# Nanobody substitutions against an Oscillospiraceae DUF1934 domain-containing protein

Target sequence: MKEDYLIRIKGVQESEGEENEVELMTRGSFVQRGGSYYITYRETEATGYDGCTTTVKLDKAGTVSMLRFGPAPSQLVIEKGRRHICHYDTGHGAITMGIAADEIIADLSDRGGSLRFSYNLDINSSPFSKNTVNITVREA

Starting nanobody (VHH): QVQLVESGGGLVQAGGSLRLSCAASGSILSKYSTGWYRQAPGKQRELVAAIISNGVKIYADSVKGRFTLSRDNAKNTVYLQMNSLKPEDTAVYYCNVFMKEIYWGQGTQVTVSS

The site lay mostly on the target's β-strands. The starting binder surrounded target Phe69 with CDR and framework side chains, reached target Arg33 and Tyr38 through CDR2, and met target Pro73, Gln75 and His87 through CDR3. Numbering is sequential along each chain, not by an antibody scheme.

All structures and binding outcomes here were computed, not measured. Each mutant was compared with the parent sequence, meaning the best design up to that point.

## 1. N54V/E101S

N54V/E101S underperformed badly in silico and yielded no reliable pose. In the parent, CDR2 Asn54 lay against target Arg33 and Tyr38, with a backbone hydrogen bond to the arginine, while CDR3 Glu101 hydrogen-bonded to target His87. Either change could have disturbed these polar contacts.

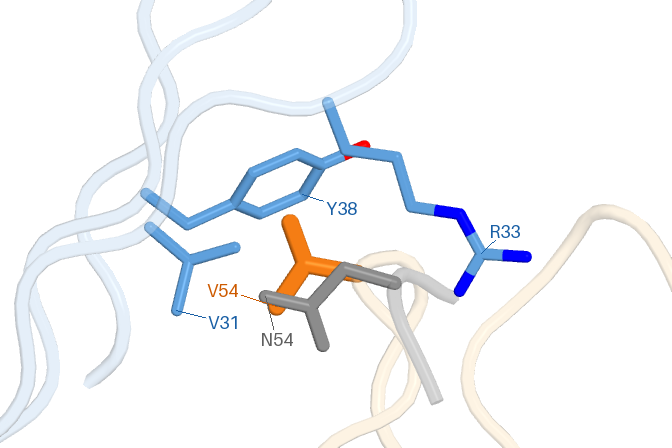
N54V laid onto the parent's pose near target Val31, Arg33 and Tyr38, with the old side chain gray, the new one orange and target residues blue. The close-ups each come from a single predicted structure, whose polar contacts are dashed; some don't hold up in repeat predictions, and the text doesn't count them.

## 2. S33P/F98L

Predicted affinity fell sharply with S33P/F98L, and the complex could not be modelled with confidence. Binder Ser33 in CDR1 had touched target Phe69, and CDR3 Phe98 had covered target Leu67, Phe69 and Pro73. Proline may have distorted the backbone, although its effect was not separated from that of the leucine.

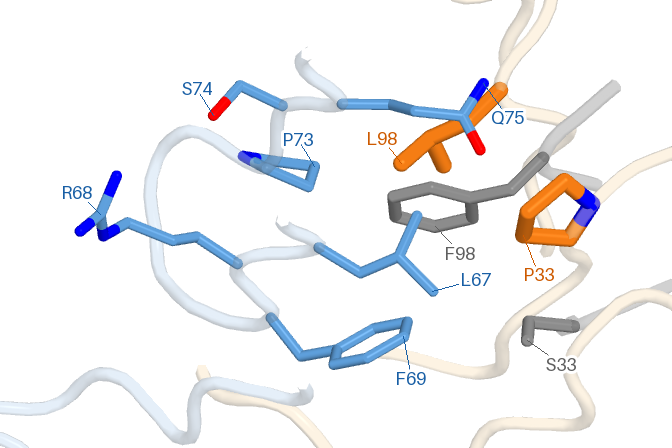
S33P and F98L with target Leu67, Phe69 and Pro73.

## 3. I52F/G55E/I102S

The calculation strongly disfavored I52F/G55E/I102S, leaving the binding mode unresolved. CDR2 Ile52 had nestled among target Tyr38, Thr40, Thr55 and Phe69, where a rigid ring might not fit. Binder Gly55 had only grazed target Arg33, while serine at CDR3 position 102 removed the hydrophobic side chain that had met target Pro73 and Ser74.

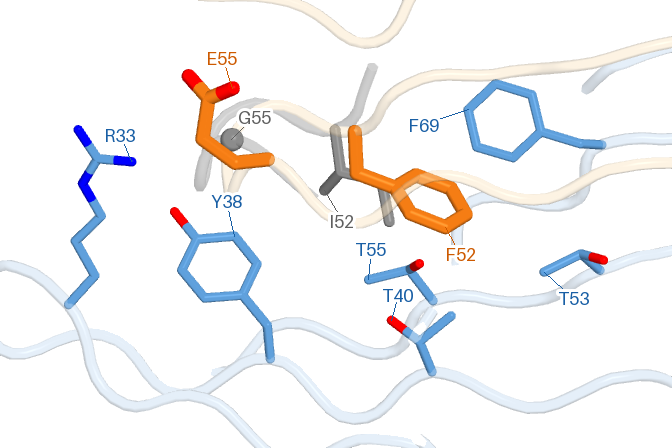
I52F and G55E with target Arg33, Tyr38, Thr55 and Phe69.

## 4. S33K/N54I/G55W

S33K/N54I/G55W was predicted to be highly deleterious. No dependable pose emerged. It put a long, charged side chain where binder Ser33 had met target Phe69, and two bulky hydrophobic residues in the CDR2 turn beside target Arg33. Crowding at either spot was plausible.

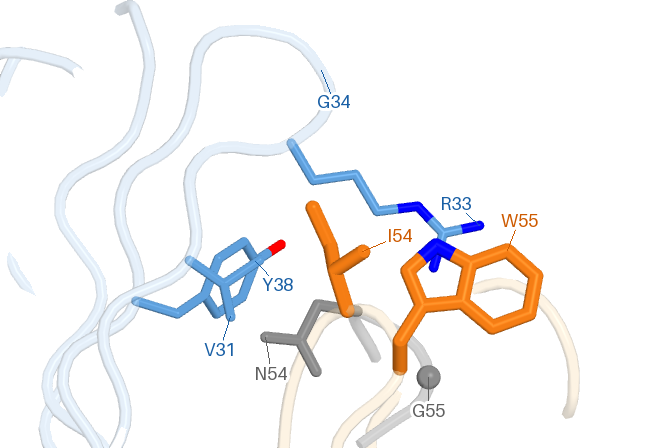
N54I and G55W laid onto the parent's pose beside target Arg33, Gly34 and Tyr38.

## 5. S53D/N54E/K100S

With S53D/N54E/K100S, predicted affinity rose substantially, and this mutant became the parent sequence. Binder Ser53 had hardly reached the target, whereas Asp53 hydrogen-bonded to target Tyr38 and formed a salt bridge with target Lys57. Binder Glu54 made lighter contact than the asparagine had, and position 100 went from brushing target Gln75 to brushing Ile85 and His87.

Elsewhere, binder Val56 shifted from target Met1 to Tyr38, and binder Arg45 lost a hydrogen bond to the target backbone. The aspartate's polar contacts were the likeliest source of the gain, but it was not tested alone.

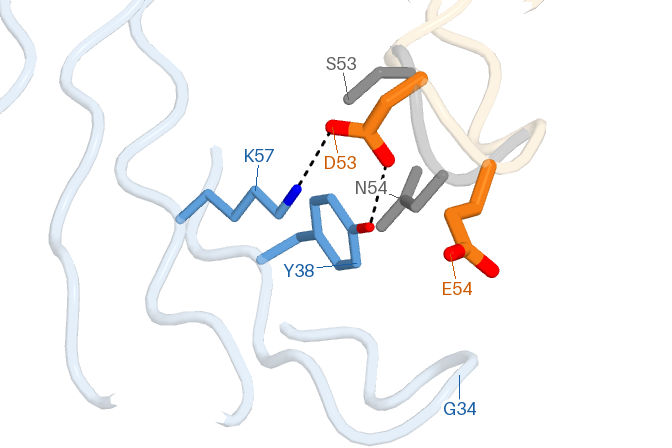
S53D and N54E near target Gly34, Tyr38 and Lys57, with the earlier binder laid onto the mutant's pose.

## 6. S33I/I52L/E101L

The S33I/I52L/E101L mutant underperformed in silico. Binder Ile33 leaned on target Leu67 and Phe69 more than serine had, Leu52 kept the isoleucine's partners, and Leu101 still rested on target His87. Binder Arg45 regained its hydrogen bond, while Phe98 left target Ser74. These contacts did not readily explain the decline.

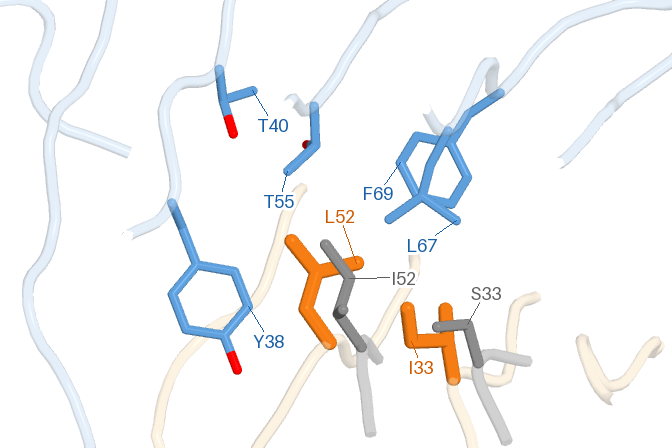
S33I and I52L with target Tyr38, Thr55, Leu67 and Phe69.

## 7. I52G/M99F

I52G/M99F caused a large drop in predicted affinity. Glycine gave up the packing of binder Ile52 against target Tyr38, Thr55 and Phe69, and binder Val56 also lost Tyr38. Phe99 in CDR3 preserved the methionine's backbone hydrogen bond to target Gln75, so the gap at position 52 was the more probable cause.

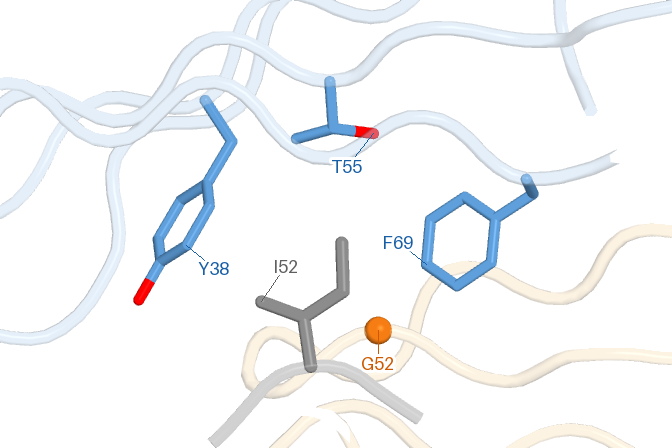
I52G with target Tyr38, Thr55 and Phe69.

## 8. V56R/I102V

V56R/I102V was heavily disfavored by the calculation, which found no convincing pose. Binder Val56 had sat against target Arg33 and Tyr38, so an arginine there may have brought both excess bulk and charge repulsion. Valine at 102 was a milder change, trimming a methyl group near target Pro73 and Ser74.

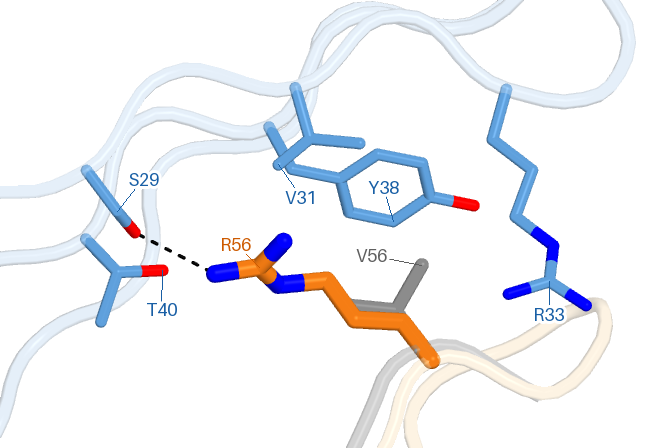
V56R with target Val31, Arg33, Tyr38 and Thr40.

## 9. D53I/E101Y

Predicted affinity fell steeply for D53I/E101Y. Binder Ile53 could neither hydrogen-bond to target Tyr38 nor pair with target Lys57, and it scarcely touched them. Binder Tyr101 also made weaker contact with target His87 than glutamate had. The result supported a role for the aspartate without isolating it.

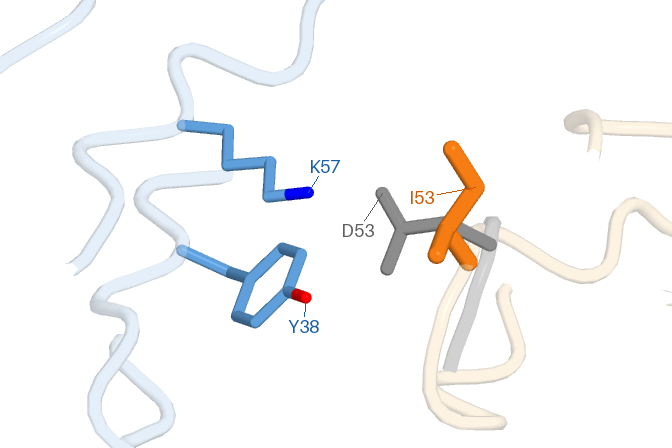
D53I with target Tyr38 and Lys57.

## 10. K57T/E101R

K57T/E101R outperformed the parent sequence in silico and replaced it. Binder Arg101 kept the contact with target His87 and added a salt bridge to target Asp89, which glutamate would tend to repel. Binder position 57, in CDR2, made no lasting contact as lysine or threonine, although an indirect contribution remained possible.

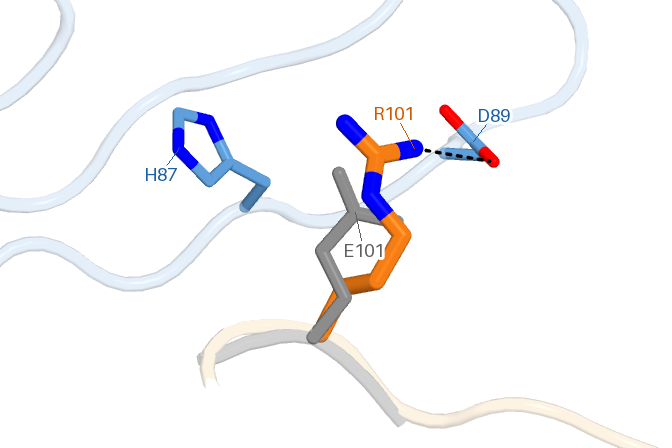
E101R with target His87 and Asp89.

## 11. I58V/I102W

I58V/I102W was predicted to be deleterious. Shortening CDR2 Ile58 loosened its contact with target Phe69. Binder Trp102 retained target Pro73 and Ser74 and hydrogen-bonded to the Pro73 backbone, but binder Phe98 came away from target Leu67, Phe69 and Pro73. The large indole may have displaced it, costing more than the new bond supplied.

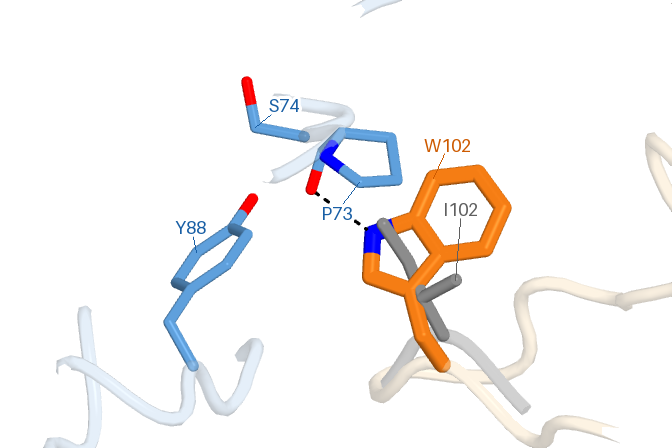
I102W with target Pro73, Ser74 and Tyr88.

## 12. F98L/I102V

The calculation favored F98L/I102V, which was carried forward as the parent sequence. Binder Leu98 kept target Leu67 and Phe69 while releasing Pro73, Ser74 and Gln75. Binder Val102 retained only Pro73, and Ile58 gained target Thr53. Smaller side chains may have let the binder seat better.

Both substitutions had appeared in poorly scoring mutants (2 and 8). This cast suspicion on their companions there, S33P and V56R, though the backgrounds differed.

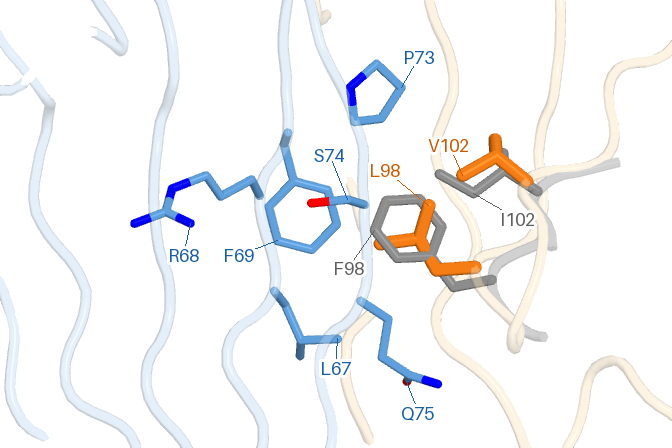
F98L and I102V with target Leu67, Phe69, Pro73 and Ser74.

## 13. I52V/I58Q/L98N

I52V/I58Q/L98N underperformed by a wide margin in silico. Binder Val52 kept target Tyr38 and Phe69 but lost Thr55 and Leu67. Binder Gln58 merely skimmed the isoleucine's partners, target Thr40, Thr53 and Phe69, and Asn98 abandoned target Leu67 and Phe69 for Gln75. Polar amides appeared ill suited to this largely hydrophobic patch.

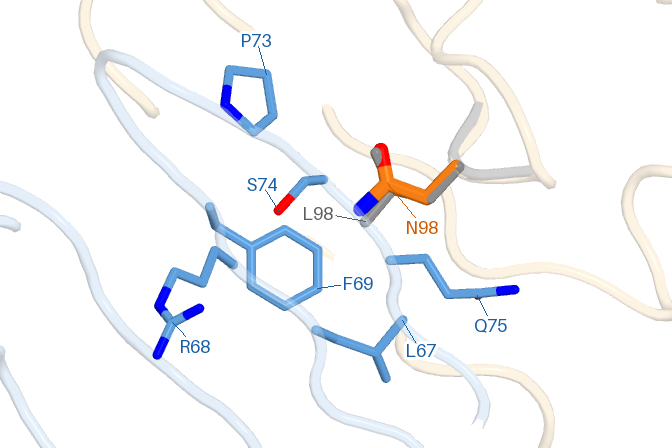
L98N with target Leu67, Phe69 and Gln75.

## 14. G55W/N96H/V102Y

Predicted affinity fell with G55W/N96H/V102Y. All the new side chains added contact: binder Trp55 with target Arg33 and Gly34, CDR3 His96 with target Pro73, and Tyr102 with target Asp89 as well as Pro73. However, binder Glu54 lost the backbone hydrogen bond it had by then formed with target Arg33, and Ile58 lost target Thr53. Added bulk may have shifted CDR2.

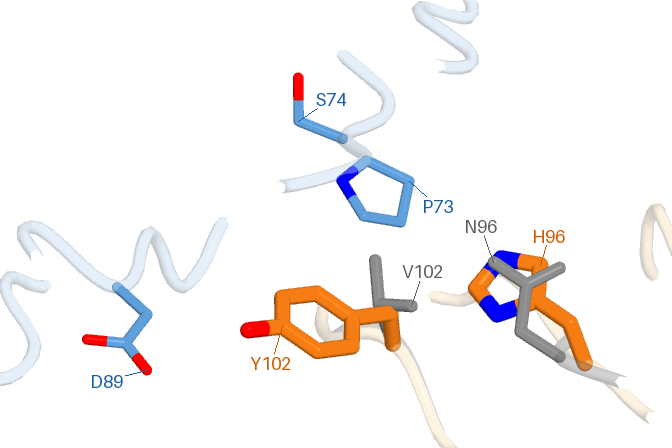
N96H and V102Y with target Pro73, Ser74 and Asp89.

## 15. S33R/D53E/S100Y

S33R/D53E/S100Y was predicted to be severely deleterious and could not be placed reliably. Each substitution enlarged an interface residue. In the parent, binder Ser33 touched target Phe69, Asp53 linked target Tyr38 and Lys57, and Ser100 had settled into a main-chain hydrogen bond with target His87. Glutamate kept the charge at 53 but changed its reach, and no single cause could be assigned.

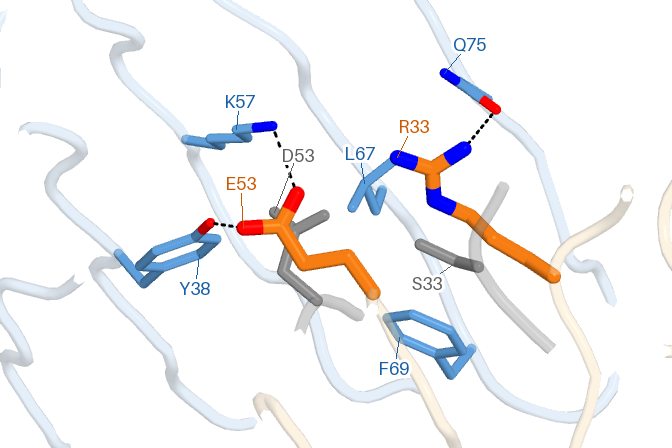
S33R and D53E with target Tyr38, Lys57, Leu67 and Phe69.

## 16. E54K/S100G

The calculation disfavored E54K/S100G. Binder Lys54 lost the backbone hydrogen bond to target Arg33, perhaps through charge repulsion, although binder Gly55 took it up. Gly100 maintained the main-chain bond with target His87, but binder Leu98 lost target Leu67, possibly because CDR3 had become more flexible.

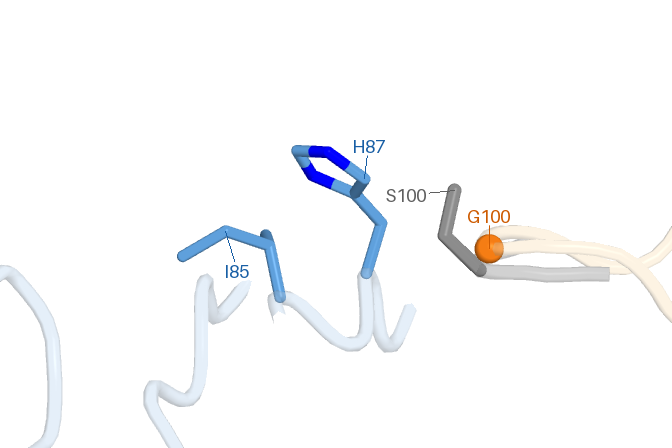
S100G with target Ile85 and His87.

## 17. I52V/R101A

I52V/R101A was predicted to be neutral, and the parent sequence was retained. Binder Val52 lost target Leu67 but kept Tyr38, Thr55 and Phe69, and Ala101 still touched target His87. The arginine's salt bridge to target Asp89 was already absent from the parent's model, consistent with its being dispensable. Valine's apparent tolerance here pointed to I58Q and L98N as the main liabilities in mutant 13.

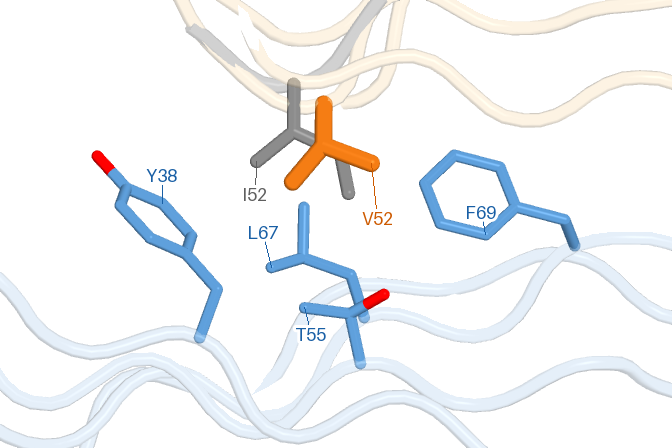
I52V with target Tyr38, Thr55, Leu67 and Phe69.

## Best design and target preferences

The best design was mutant 12, carrying S53D/N54E/K57T/F98L/K100S/E101R/I102V. It far outperformed the starting nanobody in silico, and its interface was modelled with confidence.

Final sequence: QVQLVESGGGLVQAGGSLRLSCAASGSILSKYSTGWYRQAPGKQRELVAAIIDEGVTIYADSVKGRFTLSRDNAKNTVYLQMNSLKPEDTAVYYCNVLMSRVYWGQGTQVTVSS

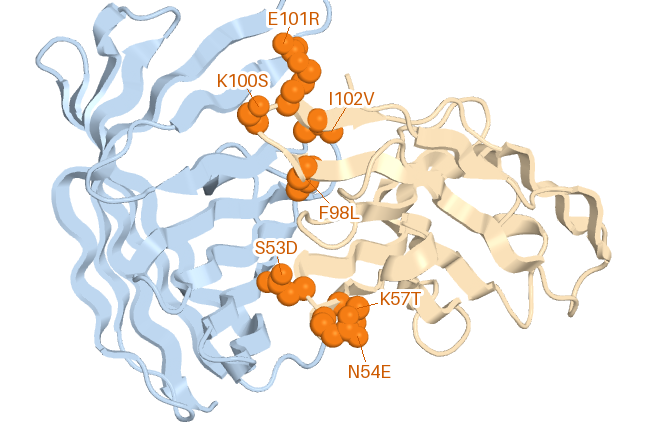
The final complex, with the target pale blue, the binder pale orange and side chains that differ from the start as orange spheres.

The predictions favored a compact hydrophobic surface around target Phe69 and Leu67. Binder Ile52, Ile58 and Leu98 supplied it, supported by Ser33, Leu47 and Ala50, with valine apparently acceptable at 52. Binder Val102 and Trp104 covered target Pro73, and Tyr37 hydrogen-bonded to the backbone of target Gly70.

In CDR2, the models preferred Asp53 against target Tyr38 and Lys57, Glu54 beside target Arg33, and Val56 against Arg33 and Tyr38. In CDR3, they favored Ser100, whose backbone paired with target His87, while position 101 accepted arginine or alanine.

Since all substitutions came in combination, the features to avoid remained inferences. The calculation disfavored mutants with glycine at binder position 52, polar amides at 58 and 98, positive charge at 54 or 56, aromatic bulk at 52, 55 or 102, or any tested replacement for Ser33 or Asp53.